Q: The target is the uncharacterized protein Rv0028 from Mycobacterium tuberculosis.

Target sequence: TDANPAFDTVHPSGHILVRSCRGGYMHSVSLSEAAMETDAETLAEAILLTADVSCLKALLEVRNEIVAAGHTPSAQVPTTDDLNVAIEKLLAHQLRRRNR

Starting nanobody, with each chain numbered sequentially: EVQLVESGGGVVQPGGSLRLSCAASGFTISSHPMYWYRQAAGIERELIASIKTDGSTKYVDSVKGRFTISRDNSENTMYLQMNSLRAEDTGLYYCAKYTDYSGSDTGRSIFYLYWGQGTLVTVSS

Folding the sequences together gives this model.
Amino acid sequence: TDANPAFDTVHPSGHILVRSCRGGYMHSVSLSEAAMETDAETLAEAILLTADVSCLKALLEVRNEIVAAGHTPSAQVPTTDDLNVAIEKLLAHQLRRRNR
Amino acid sequence: EVQLVESGGGVVQPGGSLRLSCAASGFTISSHPMYWYRQAAGIERELIASIKTDGSTKYVDSVKGRFTISRDNSENTMYLQMNSLRAEDTGLYYCAKYTDYSGSDTGRSIFYLYWGQGTLVTVSS
């Protein structure tokens, strides 16, 4: 098994999965065939919104580690509020079919 | 095991009302934000209403003033009261919960929506 933690997020449609690694680096994007039926602008938005949640989850783990070590995270490190905002944006997003 | 079971769908005339129910098991409904989605033929599921743990609600513009989300924590059940129904409200209605599953032996987490089976609402004109 891969010992490196992974932070996966799935778009509400089920057609997009973004994986981020510890530290918030994007590892991969997985798209289903149905995602390829989406116009390019909508698909890009979906990937970015899904990636934001995935990345923020990874960064919040770093925040937790800083606090557990007895330190105060800097203002640059995201908070749970940042994650909640990203989740709300993701939840409202809807894929649209590509124009023919 | 988490389960969401929607009910209360049916056939109504325009202007009519329905109340949908979402019976939850395997978790406490008041401890999680809960959502209603709908899916009309030929389009992807659309978020229409949410209720947060503190009880605050949000609605998309197309249903504001017509639909009301609520919950009964003693029955572990969420509701969607739908009034002034229109033909465009026809569709399959789902309740949903965001789930963050973590595999402790893999070091991975996955954040995704979990859905019920849906309940069909048909508004015939």
């Amino acid at each position: 098994t891969d010992a490196n933690p992974a932070f996966d997020t799935v778009h509400p449609s089920g057609h997009i999965l973004v994986r981020s690694c510890r530290g918030g680096y994007m590892h991969s994007v997985s798209l289903s065939e149905a995602a390829m039926e989406t116009d390019a602008e909508t698909l890009a938005e979906a990937i970015l919104l899904t990636a934001d949640v995935s990345c923020l989850k990874a960064l919040l783990e770093v925040r937790n580690e800083i606090v557990a070590a007895g330190h105060t995270p800097s203002a640059q490190v995201p908070t749970t509020d940042d994650l909640n905002v990203a989740i709300e944006k993701l939840l409202a997003h809807q894929l649209r079919r590509r124009n023919r | 095991e988490v389960q969401l079971v929607e009910s209360g769908g049916g056939v109504v005339q325009p202007g009519g009302s329905l109340r949908l129910s979402c019976a939850a098991s395997g978790f406490t409904i008041s401890s999680h934000p809960m959502y209603w989605y709908r899916q009309a033929a030929g389009i992807e599921r659309e978020l229409i209403a949410s209720i947060k743990t503190d009880g605050s609600t949000k609605y998309v513009d197309s249903v504001k003033g017509r639909f009301t989300i609520s919950r009964d924590n003693s029955e572990n059940t969420m509701y969607l009261q739908m009034n002034s129904l229109r033909a465009e409200d026809t569709g399959l209605y789902y309740c949903a919960k965001y789930t963050d599953y973590s595999g402790s032996d893999t070091g991975r987490s996955i954040f995704y929506l979990y859905w019920g089976q849906g309940t069909l609402v048909t508004v015939s004109s």

A: Every structure and outcome here is a prediction, and nothing rests on binding measurements.

Q: What do G107F and R108H do in the binder's CDR3?

A: Predicted binding is far weaker. G107 only grazes target P5 and A6, while R108 forms a salt bridge with target D2 and rests on A6, though near the like-charged R19. The variant cannot be placed reliably. Added bulk or lost charge could be responsible.

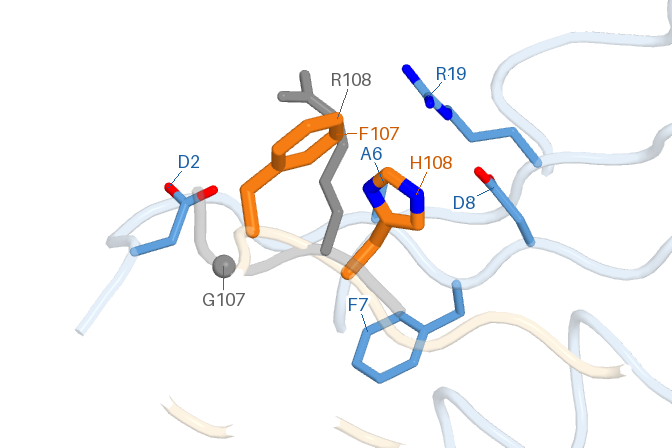
G107F and R108H near target D2, A6 and R19, with old side chains gray, new ones orange and target residues blue. The close-ups each come from a single predicted structure, whose polar contacts are dashed; some don't hold up in repeat predictions, and the text doesn't count them.

Q: What about F111I, further along CDR3?

A: The modelled interface deteriorates sharply. F111 pairs its backbone with target D8 and V10 and lays its ring against T9, V53, K57 and I87. Isoleucine may cover too little of that patch in this template, but there is no dependable pose to check.

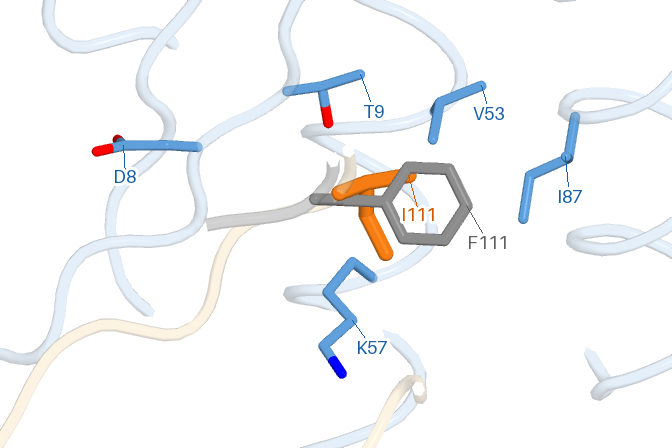
F111I with target T9, V53, K57 and I87.

Q: And K52R, in CDR2?

A: It probably underperforms in silico. Either side chain forms a salt bridge with target E88. Elsewhere, binder E44 loses target Q94 and L95 and binder L47 loses L91, while binder E46 gains target Q94 and R96. The unchanged bridge does not explain the result.

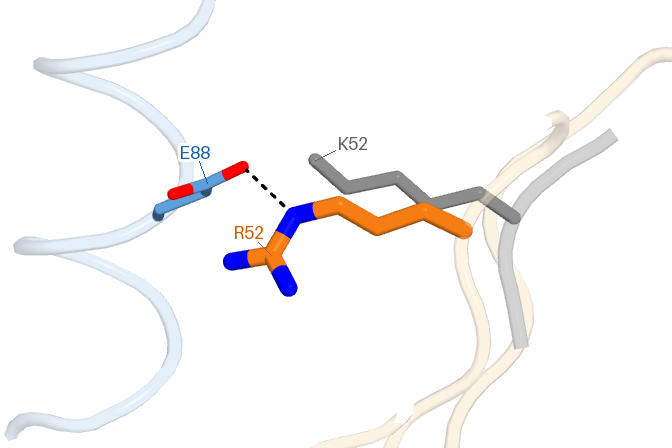
K52R beside target E88.

Q: How do I110V and F111W fare together?

A: They are predicted to weaken binding greatly, leaving no trustworthy pose. I110 lies against target D8 and V10. Valine shortens that side chain and tryptophan enlarges its neighbor, so either might disturb the backbone pairing at 111.

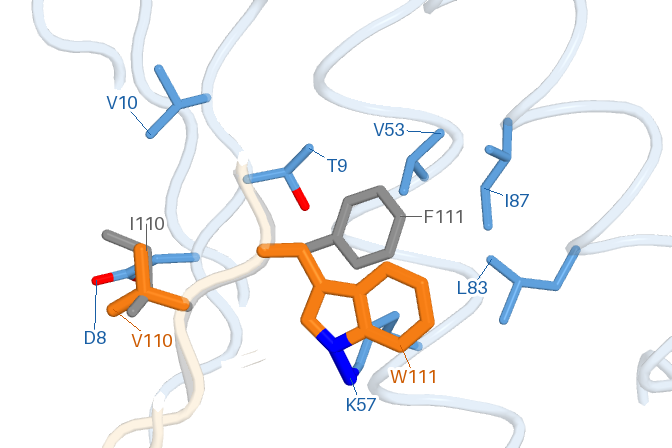
I110V and F111W with target D8, V10, V53 and K57.

Q: What happens with R108Y and I110W?

A: Predicted affinity is much lower, and the binder's placement is uncertain. Tyrosine cannot keep the salt bridge to target D2, and tryptophan may be too bulky over target D8 and V10.

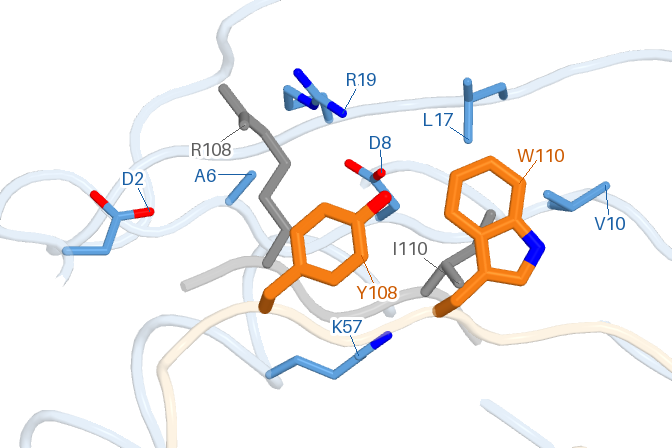
R108Y and I110W with target D2, D8, V10 and R19.

Q: And F111H?

A: It underperforms badly in silico, with no reliable pose. Histidine keeps a ring but is smaller and more polar, which plausibly suits target V53 and I87 poorly. The starting design remains the template.

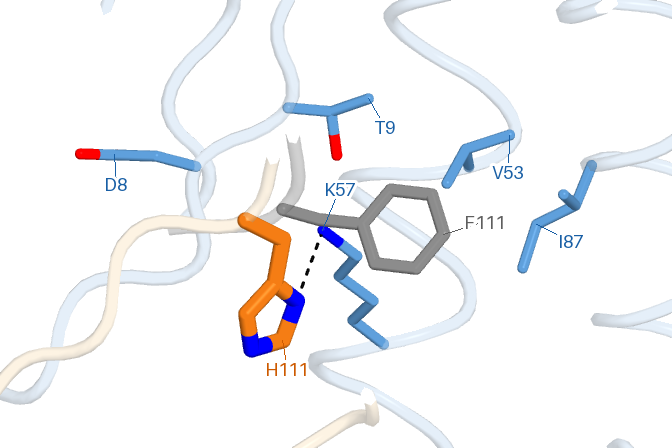
F111H with target T9, V53, K57 and I87.

Q: What does Y98L do, early in CDR3?

A: Predicted binding is stronger, and this variant becomes the template. Tyrosine rests against L91 on a target helix, whereas leucine only brushes target I87 and L91. An aliphatic side chain may suit those hydrophobic neighbors, though the lighter contact does not itself explain the gain.

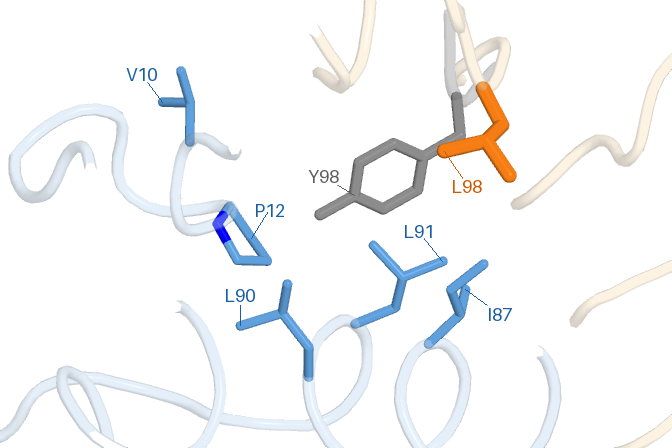
Y98L with target P12, I87 and L91.

Q: How about R108I with I110H?

A: The modelled interface deteriorates greatly, and no pose is convincing. In this template R108 sits near target R19 without a salt bridge, so isoleucine might ease repulsion. Any such benefit seems outweighed, perhaps by losing I110's nonpolar contact with target D8 and V10.

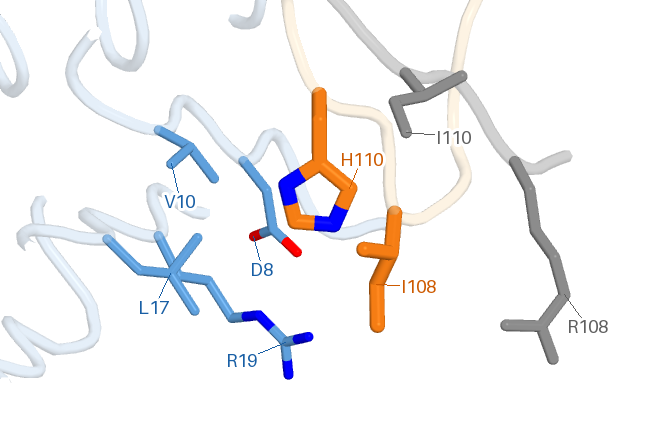
R108I and I110H near target D8, V10 and R19, with the old binder laid onto the new pose.

Q: And S109I, between those positions?

A: Predicted affinity is probably lower. Both residues pair their backbone with target A6 and D8. Isoleucine gains contact with target F7, and binder L98 settles against target I87, but serine's hydrogen bond to target K57 disappears. The added packing may not repay that loss.

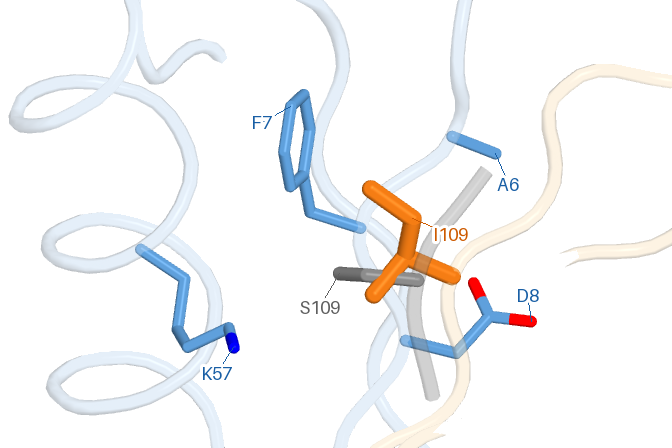
S109I with target A6, F7, D8 and K57.

Q: What of T53I in CDR2 with T106S in CDR3?

A: This variant probably underperforms in silico. Position 53 makes no lasting contact either way, and 106 shifts from grazing target D2 to grazing A3 and N4. Binder G42 and L98 gain contacts with target R97 and I87 respectively, but binder F111 loses target V53 and I87, suggesting an indirect cost.

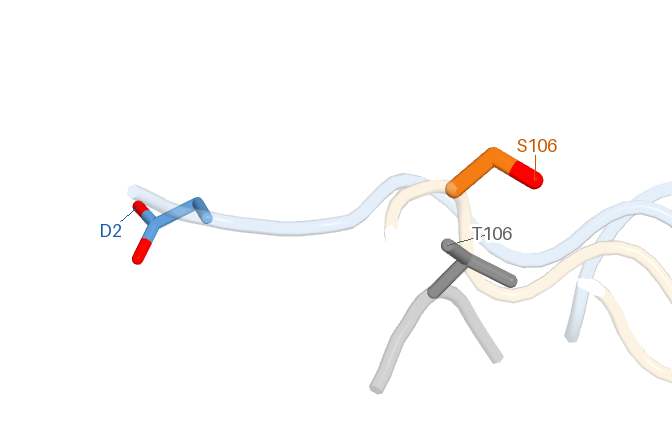
T106S near target D2.

Q: What happens when S109H and F111I come together?

A: The modelled interface improves, and both join Y98L in the template. Backbone pairing survives at both positions. H109 trades serine's hydrogen bond to target K57 for packing against F7 and K57, while I111 keeps target T9, V53 and K57 but loses I87. Binder Y37 gains target P12 and binder Y101 gains target K57 and L83, although binder D100 loses its salt bridge to K57.

F111I alone is strongly disfavored in the starting design, so context matters. H109 may compensate for the smaller side chain, but L98 is also present now, and the credit cannot be divided.

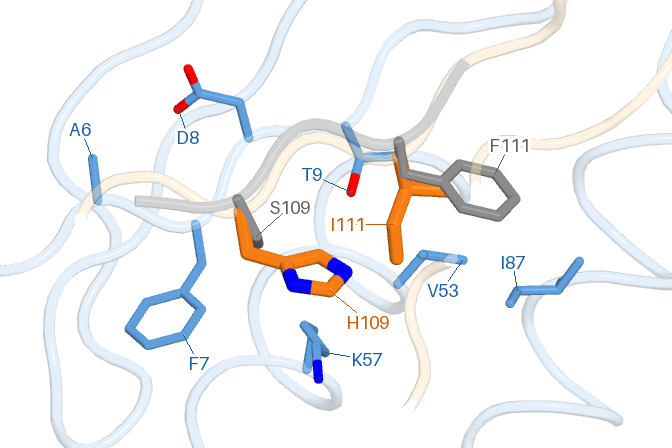
S109H and F111I with target F7, T9, V53 and K57.

Q: And Y35N, in CDR1, with I111W?

A: Predicted binding is far weaker, without a credible pose. Asparagine probably gives up Y35's packing against target L91, and tryptophan may crowd the patch around target V53. Both variants carrying W111 fare poorly, though neither isolates it.

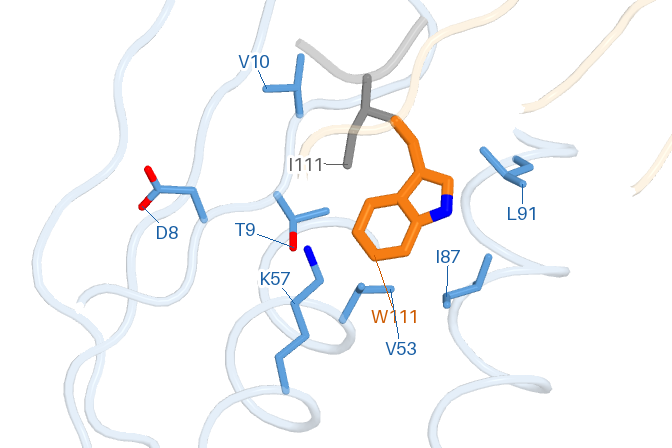
I111W near target T9, V53 and K57, with the old binder laid onto the new pose.

Q: What do G107T and I111A do?

A: They are predicted to weaken binding severely, and the new contacts are unresolved. G107 skims target D2, P5 and A6, where threonine could restrict the loop. Alanine removes most of the side chain that meets target T9, V53 and K57.

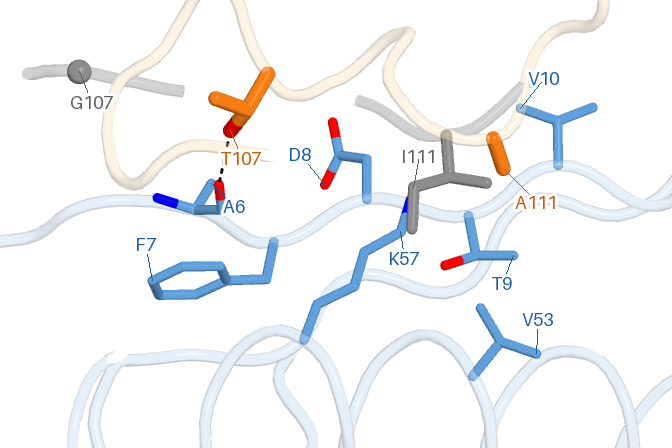
G107T and I111A with target A6, T9, V53 and K57.

Q: How does I111Q fare alone?

A: Predicted affinity is far lower, and the binder finds no reliable placement. Glutamine has ample length, so the likelier problem is a polar amide where isoleucine offers hydrocarbon to target V53 and the stem of K57.

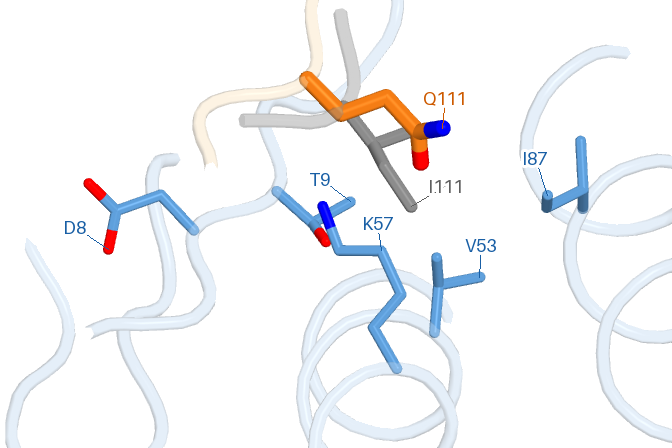
I111Q with target T9, V53 and K57.

Q: What about G103D and Y112W, both in CDR3?

A: The variant outperforms the template in silico and replaces it. W112 rests on target V10, as tyrosine does. G103 grazes target K57 and N64, whereas D103 has no steady partner. Binder D100 regains its salt bridge to target K57, while binder Y101 loses target K57 and L83 and binder E46 loses target Q94. The broader ring or the restored bridge may help, but neither mutation is tested alone.

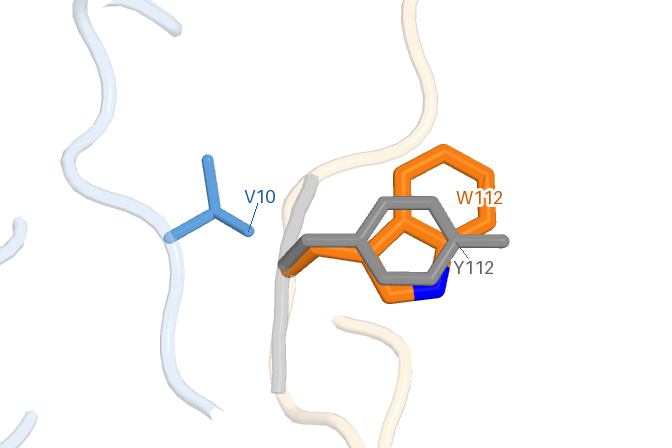
Y112W beside target V10.

Q: And H109Y with L113Y?

A: The modelled interface deteriorates severely, leaving the pose in doubt. In the template, H109 touches target F7 and E61, and L113 lies against target P12 and L91. Tyrosine may be too large for either place.

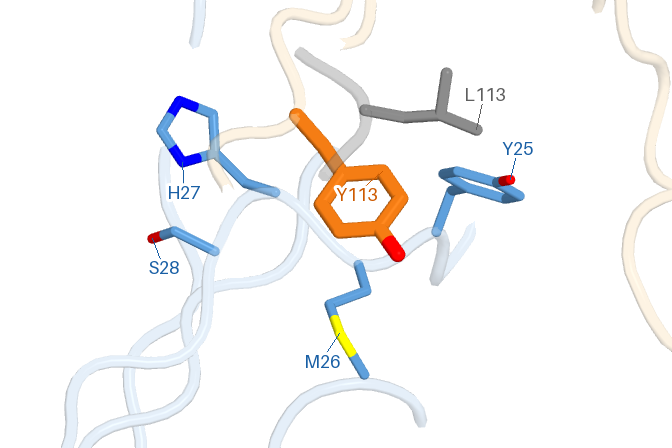
L113Y near target Y25, M26, H27 and S28, with the old binder laid onto the new pose.

Q: What do G107F and H109I do?

A: Predicted binding is much weaker, with no dependable pose. G107 now makes a backbone hydrogen bond to target A6, which may rely on glycine's flexibility. Isoleucine also removes the ring lying against target F7 and E61, so either mutation could contribute.

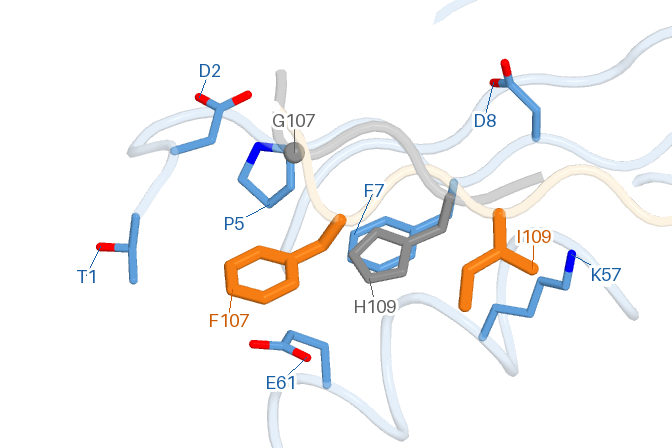
G107F and H109I with target P5, F7, K57 and E61.

Q: Which design is best overall?

A: It is the template carrying Y98L, G103D, S109H, F111I and Y112W. Its predicted binding is far stronger than the starting design's, and its interface is modelled with confidence.

Final sequence: EVQLVESGGGVVQPGGSLRLSCAASGFTISSHPMYWYRQAAGIERELIASIKTDGSTKYVDSVKGRFTISRDNSENTMYLQMNSLRAEDTGLYYCAKLTDYSDSDTGRHIIWLYWGQGTLVTVSS

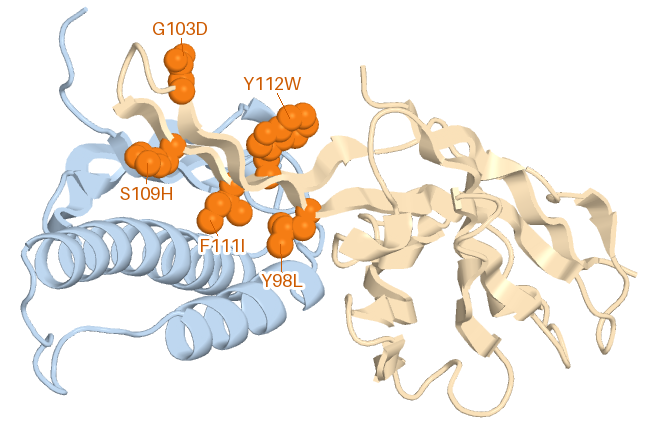
The final complex, with the target pale blue, the binder pale orange and side chains that differ from the start as orange spheres.

Q: What does this target want from a binder?

A: The predictions favor a CDR3 whose backbone, at 107, 109 and 111, pairs with target A6, D8 and V10. Position 111 suits a hydrophobic side chain against target T9, V53 and K57: phenylalanine, or isoleucine when H109 and L98 accompany it. The favored loop also has histidine at 109 against target F7, isoleucine at 110 over target D8, and an aromatic ring at 112 on target V10.

Around target L91, they favor aromatic and aliphatic packing from binder Y35, L47, L98 and L113, with Y37 hydrogen bonding to the target backbone. Salt bridges complete the modelled interface: binder K52 and K58 with target E88, binder D100 with target K57, and binder R108 with target D8.

The clearest thing to avoid is a polar residue at 111. Variants with alanine or tryptophan there, or with replacements of binder Y35, G107, R108, I110 or L113, are also strongly disfavored, but those warnings come only from paired mutations.